# Covering a Helical Surface on a Streptomyces Helix-Turn-Helix Protein

The surface covered here lies on the helical part of a helix-turn-helix domain-containing protein from Streptomyces, a class whose members commonly bind DNA. The binder is an 80-residue minibinder that lays two helices along it. Structures and outcomes alike were computed, not measured, so whether any of these designs really binds is unknown.

Target sequence: MSDALGSAEEIFGRRVKALRVARGWSQQELSTRMNDQGNSWRQTTVAKTEAADRPIRINEAVDLSVIFGVPVVELLSVPMDDVEAARRVMRLAELTALASAATQRVNECERAHLRTADDLAQARLEAERITAELNQLQRQHEEDLARGEQEHQEASER

Starting binder sequence: MSMDELMDLAEEILDRMGIYMDLSDRNFEIVAESDGAGDKEKAELAAKAAKELTKLLRALKDELQEVMEELHRRAEEAAQ

The predicted pose of the binder on its target:
Amino acid sequence: MSDALGSAEEIFGRRVKALRVARGWSQQELSTRMNDQGNSWRQTTVAKTEAADRPIRINEAVDLSVIFGVPVVELLSVPMDDVEAARRVMRLAELTALASAATQRVNECERAHLRTADDLAQARLEAERITAELNQLQRQHEEDLARGEQEHQEASER
Amino acid sequence: MSMDELMDLAEEILDRMGIYMDLSDRNFEIVAESDGAGDKEKAELAAKAAKELTKLLRALKDELQEVMEELHRRAEEAAQ
């Protein structure tokens, strides 16, 4: 989690940018305010600080805390809203993958059900066909017996 | 319903689907075993159980899809 949120310098730079933007200040405006505190900053110094492309000195962090009206520790801390936003992105990605896999499994269950229903239906039709054939053979046997009895009886009247 | 609450709901649906899919798999195994042993009544009962589980799974799949679509819609709005 902390690696996904960046180094201390990256956290500091994001905090400085967020506070500057919230006050509606340009990077040039922030550099001017830093210089009022005795520093030698240019617009590019602000850009590099916000991008974590230069180290920040302790006195510079203190001056920024005074300019923004916040404790220095607030500039060094990951806001809980950003941590929670990162967690939601990761959780959504995981849920998306799980939902896709679950959907595929349900579709497989539906196909398995259809195959099973077809197999049972075919066995039922075959049993019915066999039963009908056996009934037909039994009727033919009974007719053959009756014919033989009649022929025997007629032969004996003579 | 918050985004966190929607994610909790999606997890609950997924958990239920997992349980019912495992039960469905078990019933299909029973169909195969019972049919091979000549126990047609048991095979038909297991097939009926699998059919009912499949209906429930389809309903859960549809509900899950709606929840995931809303989650993705909100994630896109937050990124703009």

The target surface is a greasy strip edged with charge. L92, L95, L98, A99, A102, V106 and C109 supply the strip, R88, R91 and R105 the positive charge, and E110 a negative one. Further along come A112, H113 and T116. In the starting model, the binder's helix 1 set acids (D4, D8, E11, D22, D25) against the arginines and M7, L14, M17, M21 and F28 against the oilier ground. Helix 2 added L57, L64, M68 and L71, with T54 and R58 beside E110. Each mutant below is compared with the parent, the best design so far.

## 1. D4Y

In terms of binding the target, D4Y presumably made the binder far inferior to the parent, which was kept. In the parent, D4, near the start of helix 1, formed a salt bridge with the target's R88. The mutant gave no reliable complex, so tyrosine's own contacts cannot be read. A likely reason is the lost negative charge: tyrosine is neutral and cannot replace the salt bridge.

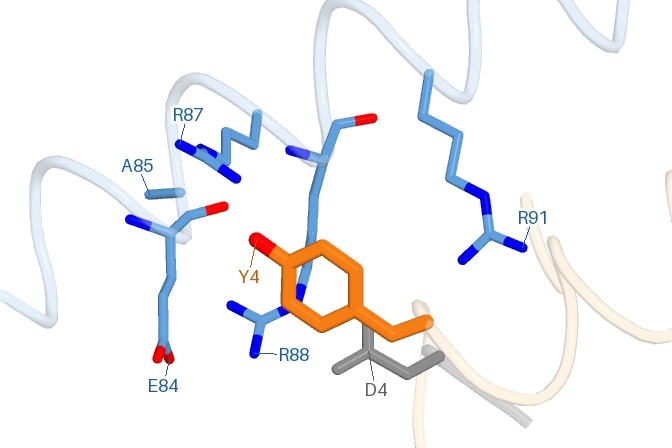
D4Y laid onto the parent's pose near target residues R88 and R91, with the old side chain in gray, the new one in orange and the target in blue. The close-ups each come from a single predicted structure, whose polar contacts are dashed; the description keeps to bonds found in a majority of the models.

## 2. L14A + F28Y + K51R + A75L

Once the L14A + F28Y + K51R + A75L mutant was considered, binding was expected to decrease greatly relative to the parent, which stayed in place. In helix 1, L14 had packed on the target's L98, and F28 on A112, H113 and T116. In helix 2, K51 had rested on H113, while A75 only grazed L92. The model did not settle on a trustworthy arrangement, so the new contacts are unknown. L14A removes greasy bulk, which may have hurt, but the swaps came together and none can be blamed alone.

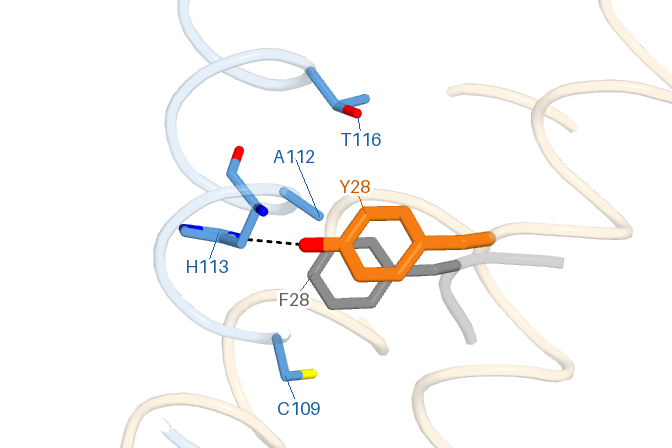
F28Y beside target residues A112, H113 and T116.

## 3. M21F

For the M21F mutant, the predicted effect was favorable for binding, and it became the new parent. M21, in helix 1, had packed on the target's A102 and R105. F21 kept both and reached V106 and C109 as well. Elsewhere the model lost D22's salt bridge with R105 and K61's hydrogen bond to N107. The broader aromatic side chain probably covers more of the greasy strip, enough to outweigh those losses.

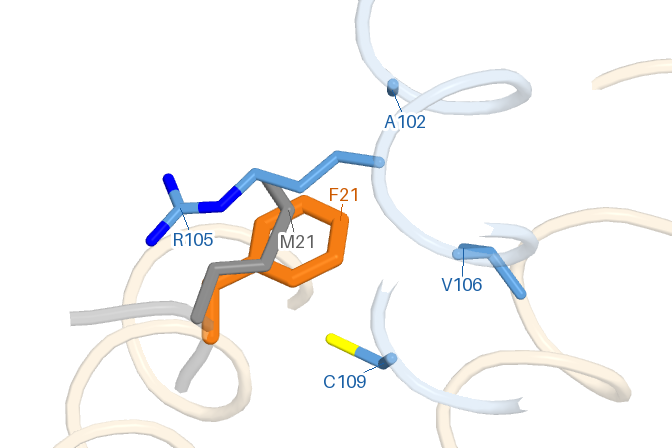
M21F against target residues A102, R105, V106 and C109.

## 4. M7Q

Applied to this binder, M7Q was predicted to be severely detrimental to binding the target, and the parent was unchanged. M7, in helix 1, lay across the target's R88, R91, L92 and L95. With glutamine there, no dependable pose emerged, so its contacts are unknown. Glutamine is close to methionine in size but polar, so it is probably a poor partner for the two leucines.

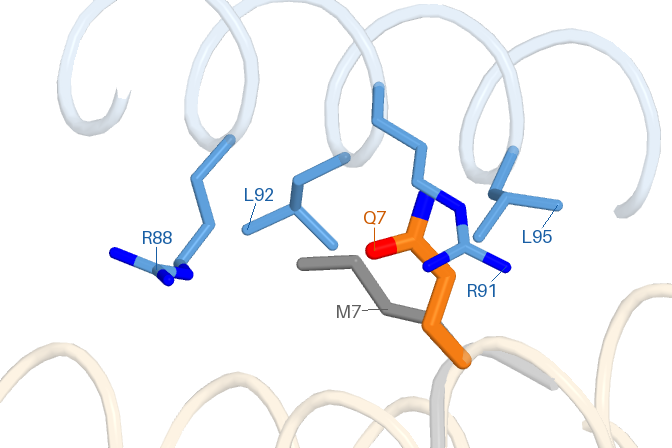
M7Q laid onto the parent's pose near target residues R88, R91, L92 and L95.

## 5. D8N

With D8N tried, binding to the target held steady, per the model, and the swap was not carried forward. D8, in helix 1, had made a salt bridge with the target's R91; N8 made a hydrogen bond to the same arginine. The charge at position 8 may be partly redundant, because E11, also on helix 1, forms its own salt bridge with R91.

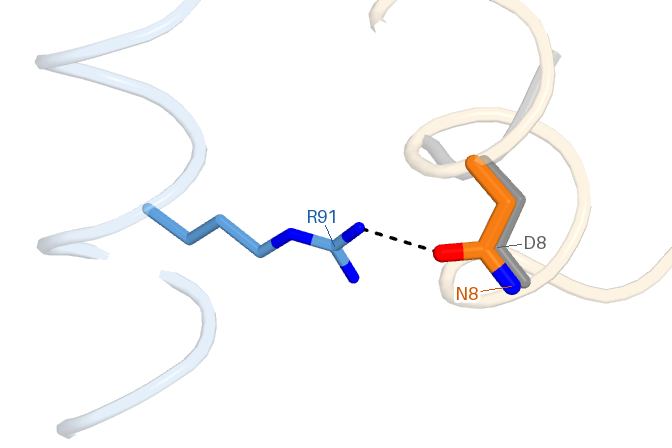
D8N facing target residue R91.

## 6. D35I

In terms of binding the target, D35I presumably made the binder superior to the parent, and it was carried forward with M21F. D35, near the end of helix 1, had only grazed the target's L120. I35 packed on both D119 and L120. The model also had F28 touching T116, while L57 let go of V106. Isoleucine probably suits this spot because it offers L120 a greasy partner and takes a negative charge away from D119.

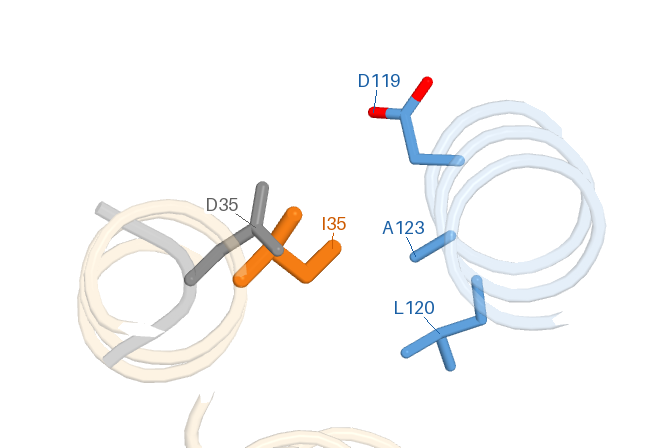
D35I beside target residues D119, L120 and A123.

## 7. F28H + K40L + A50E + T54Y

Once the F28H + K40L + A50E + T54Y mutant was considered, binding was expected to increase relative to the parent, and all these swaps were carried forward. In helix 1, F28 had packed on the target's A112, H113 and T116; H28 kept A112 and formed a hydrogen bond to T116. In helix 2, K40 and A50 had held no steady target contact. L40 now packed on A123 and R124, while E50 packed on H113 and hydrogen-bonded to its backbone and to T116. T54 had touched only E110; Y54 packed on V106, C109, E110 and H113, with a hydrogen bond to E110.

There were costs: K51 left H113, and R58 lost its salt bridge with E110. Around them, I35 gained A123, E44 gained R124 and L57 gained C109. The larger side chains at 50 and 54 probably fill space that alanine and threonine left open, but the gain belongs to the group, not to any one swap.

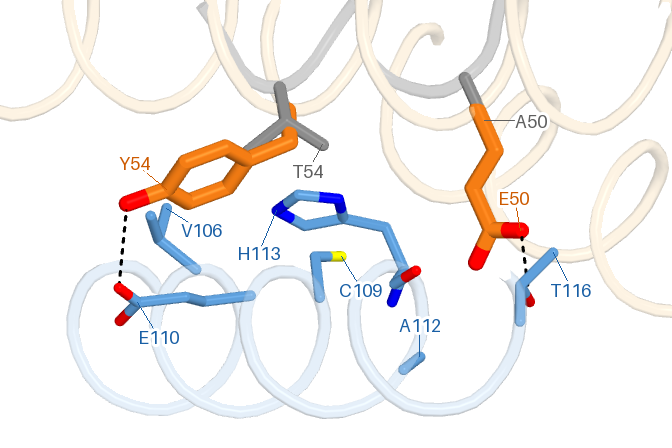
T54Y and A50E among target residues V106, C109, E110, H113 and T116.

## 8. L40F

For the L40F mutant, the predicted effect was neutral for binding, so L40 remained in the parent. L40, in helix 2, packed on the target's A123 and R124. F40 held those and added L120 and A127. K51 also regained H113, but I35 lost D119. Both side chains are greasy, which may be what matters here; the extra reach brought no predicted benefit.

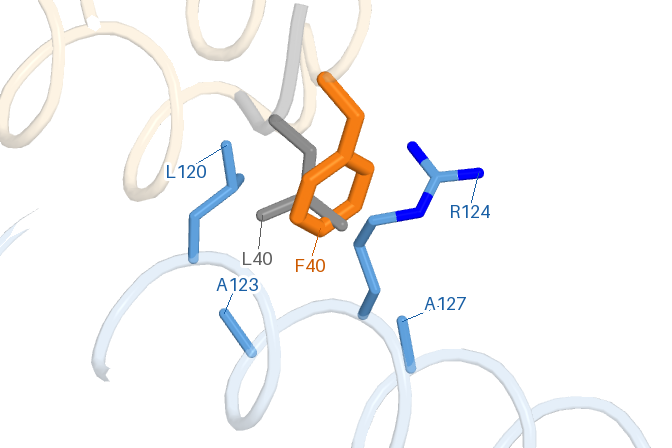
L40F over target residues L120, A123, R124 and A127.

## 9. A43S

Applied to this binder, A43S was predicted to be neutral for binding the target, and the parent was retained. A43, in helix 2, just brushed the target's L120, and S43 did the same. E44, next door, lost its packing on R124. Serine is nearly as small as alanine, so little probably changed at the interface.

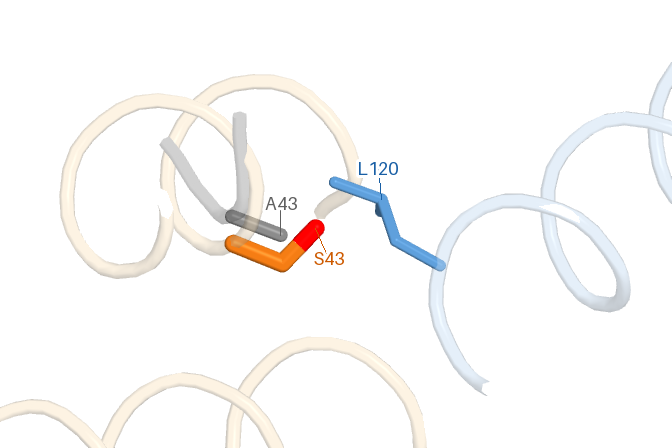
A43S near target residue L120.

## 10. A43F

With A43F tried, binding to the target again held steady, per the model, and alanine stayed in the parent. Where A43 had only skimmed the target's L120, F43 packed on T116, D119 and L120. E50 also gained packing on T116, and K51 on H113. Against that, H28 lost both A112 and its hydrogen bond to T116, and V31 lost T116. The bulky ring probably bought its contacts at its neighbors' expense.

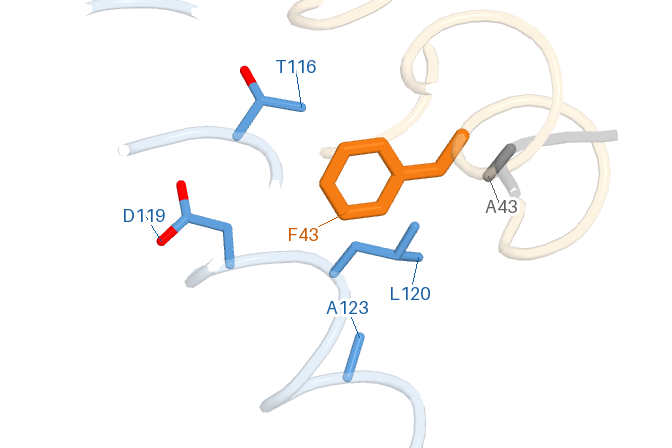
A43F against target residues T116, D119 and L120.

## 11. M17P + F21N + A43N + L57F

In terms of binding the target, M17P + F21N + A43N + L57F presumably made the binder far inferior to the parent, which was kept. M17 had packed on the target's A102, F21 on A102, R105, V106 and C109, and L57 on C109, while A43 barely met L120. No credible pose came back to show what replaced them. Proline tends to disrupt helices, and position 17 lies within helix 1, so M17P is a reasonable suspect. F21N, which trades an aromatic ring for a small polar group, is another. The mutant cannot separate them.

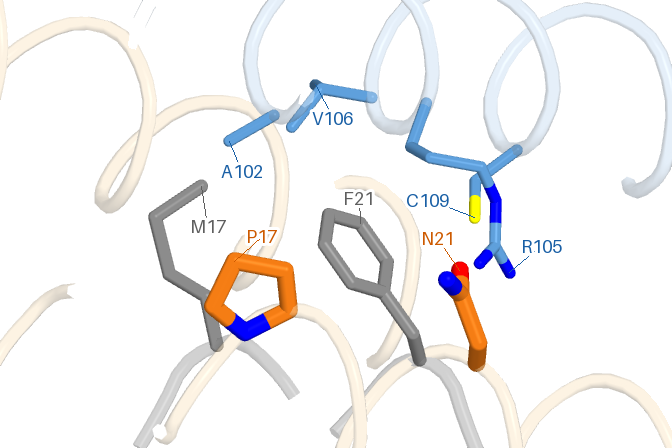
F21N and M17P laid onto the parent's pose near target residues A102, R105, V106 and C109.

## 12. M7F + E50Y + K51G + R58K

Once the M7F + E50Y + K51G + R58K mutant was considered, binding was expected to decrease relative to the parent, which stayed as it was. F7 matched M7, packing on the target's R88, R91, L92 and L95. E50 had bonded to the backbone of H113 and to T116; Y50 bonded instead to the backbone of C109 and packed on A112 and H113. G51 and K58 made only the marginal contacts of K51 and R58. Elsewhere, A10 lost L95, H28 lost A112 and E44 lost its packing on R124. Those losses may account for the drop, but no single swap can be held responsible.

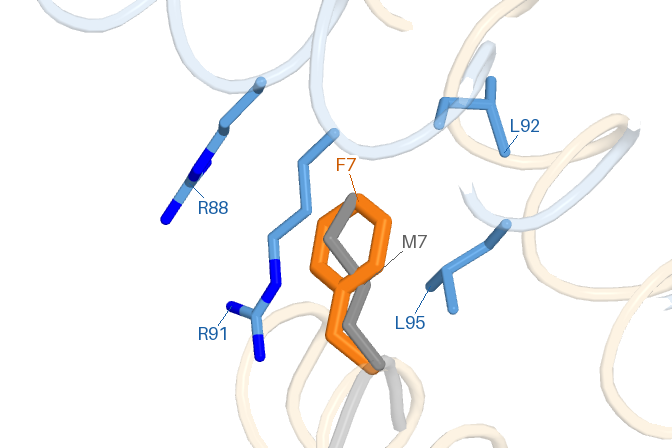
M7F across target residues R88, R91, L92 and L95.

## 13. Y54F

For the Y54F mutant, the predicted effect was neutral for binding, and Y54 was retained. Y54, in helix 2, packed on the target's V106, C109, E110 and H113 and hydrogen-bonded to E110. F54 kept all the packing and lost only the hydrogen bond. Phenylalanine is tyrosine without the hydroxyl, so the ring probably does most of the work here.

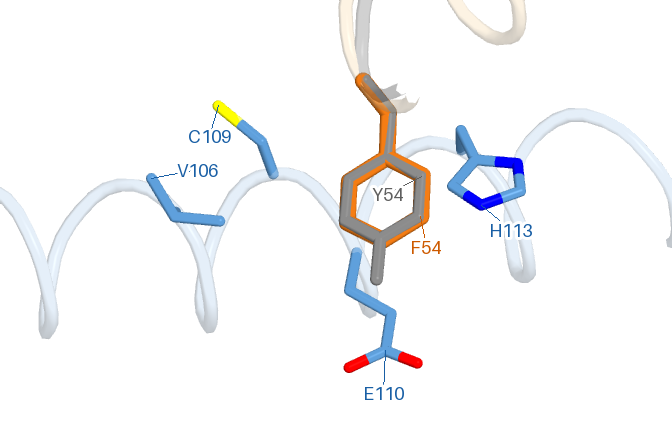
Y54F among target residues V106, C109, E110 and H113.

## 14. D8Y

Applied to this binder, D8Y was predicted to be neutral for binding the target, and the parent did not change. D8's salt bridge with the target's R91 disappeared, and Y8 found no steady contact of its own. E11, however, added packing on R91 to its salt bridge. As with D8N, E11's hold on this arginine probably makes the acid at position 8 dispensable.

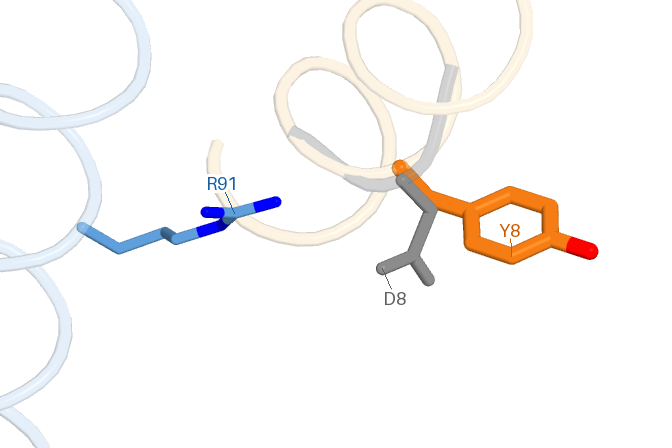
D8Y near target residue R91.

## 15. M7Q + E50R + K51N + R58I

With M7Q + E50R + K51N + R58I tried, binding to the target dropped, per the model, and the parent was kept. Q7 held the target's R91 and L95 and bonded to the backbone of R88, but lost M7's packing on L92. R50 kept a hydrogen bond to T116 while giving up E50's contacts with H113. N51 packed on H113 and I58 on V106, both firmer than before. D4 also packed on R88, but H28 lost A112, and Y54 lost V106 and H113. M7Q had fared badly alone, so it probably contributed; the other swaps' shares remain unknown.

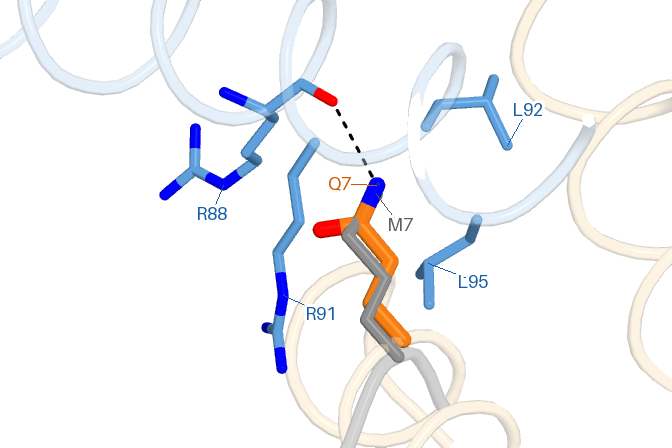
M7Q near target residues R88, R91, L92 and L95.

## 16. E44D

In terms of binding the target, E44D presumably made the binder on par with the parent, and E44 was kept. E44, in helix 2, packed on the target's L120 and R124 and formed a salt bridge with R124. D44 kept the salt bridge but not the packing. K51 gained H113, while Y54 lost it. Aspartate is shorter but carries the same charge, which is probably the part that counts.

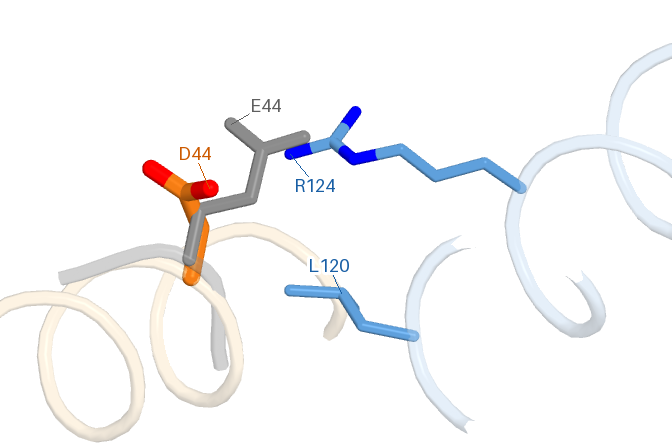
E44D facing target residues L120 and R124.

## The best design

The overall best was the parent left standing: the starting binder with M21F, D35I, F28H, K40L, A50E and T54Y. Its predicted binding was far better than the start's.

Final binder sequence: MSMDELMDLAEEILDRMGIYFDLSDRNHEIVAESIGAGDLEKAELAAKAEKELYKLLRALKDELQEVMEELHRRAEEAAQ

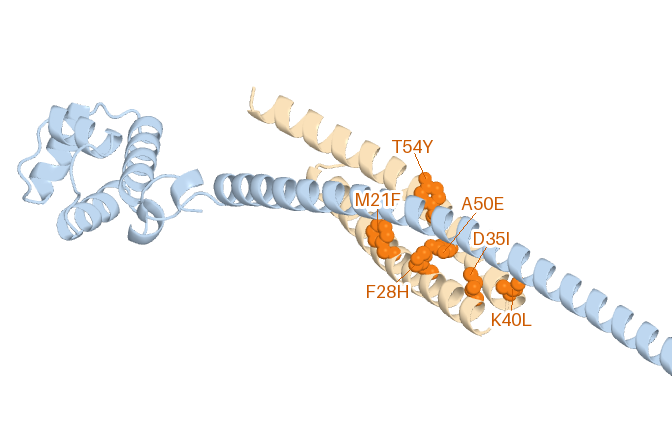
The whole final complex, with the target in pale blue, the binder in pale orange and the side chains that differ from the start as orange spheres.

## What this target wants from a binder

The predictions favor matching charge at the edges and greasy bulk along the middle. Opposite R88, they favor an acid at position 4, where tyrosine fared far worse. Opposite R91, position 8 is forgiving while E11 is present. Opposite R124, glutamate and aspartate at 44 served equally well; uncharged residues were not tried there.

Along the strip, position 7 favors methionine over polar glutamine. Phenylalanine copied its contacts, but only in a mutant that fared worse overall, so its merit is open. Position 21 favors a large aromatic side chain facing A102, V106 and C109, and position 35 a greasy one beside L120.

Around H113 and T116, H28, L40, E50 and Y54 were favored as a set. Within it, leucine or phenylalanine serves at 40, and an aromatic ring at 54 with or without its hydroxyl. Replacing E50 with tyrosine or arginine coincided with losses, though always alongside other swaps. Position 43 accepted small or bulky side chains without gain.

The predictions advise against losing the acid at 4 or placing glutamine at 7. Proline within helix 1 and a small polar residue at 21 are best treated with suspicion, since they were tried only together. More contact alone is no guide: several mutants gained it with no predicted improvement.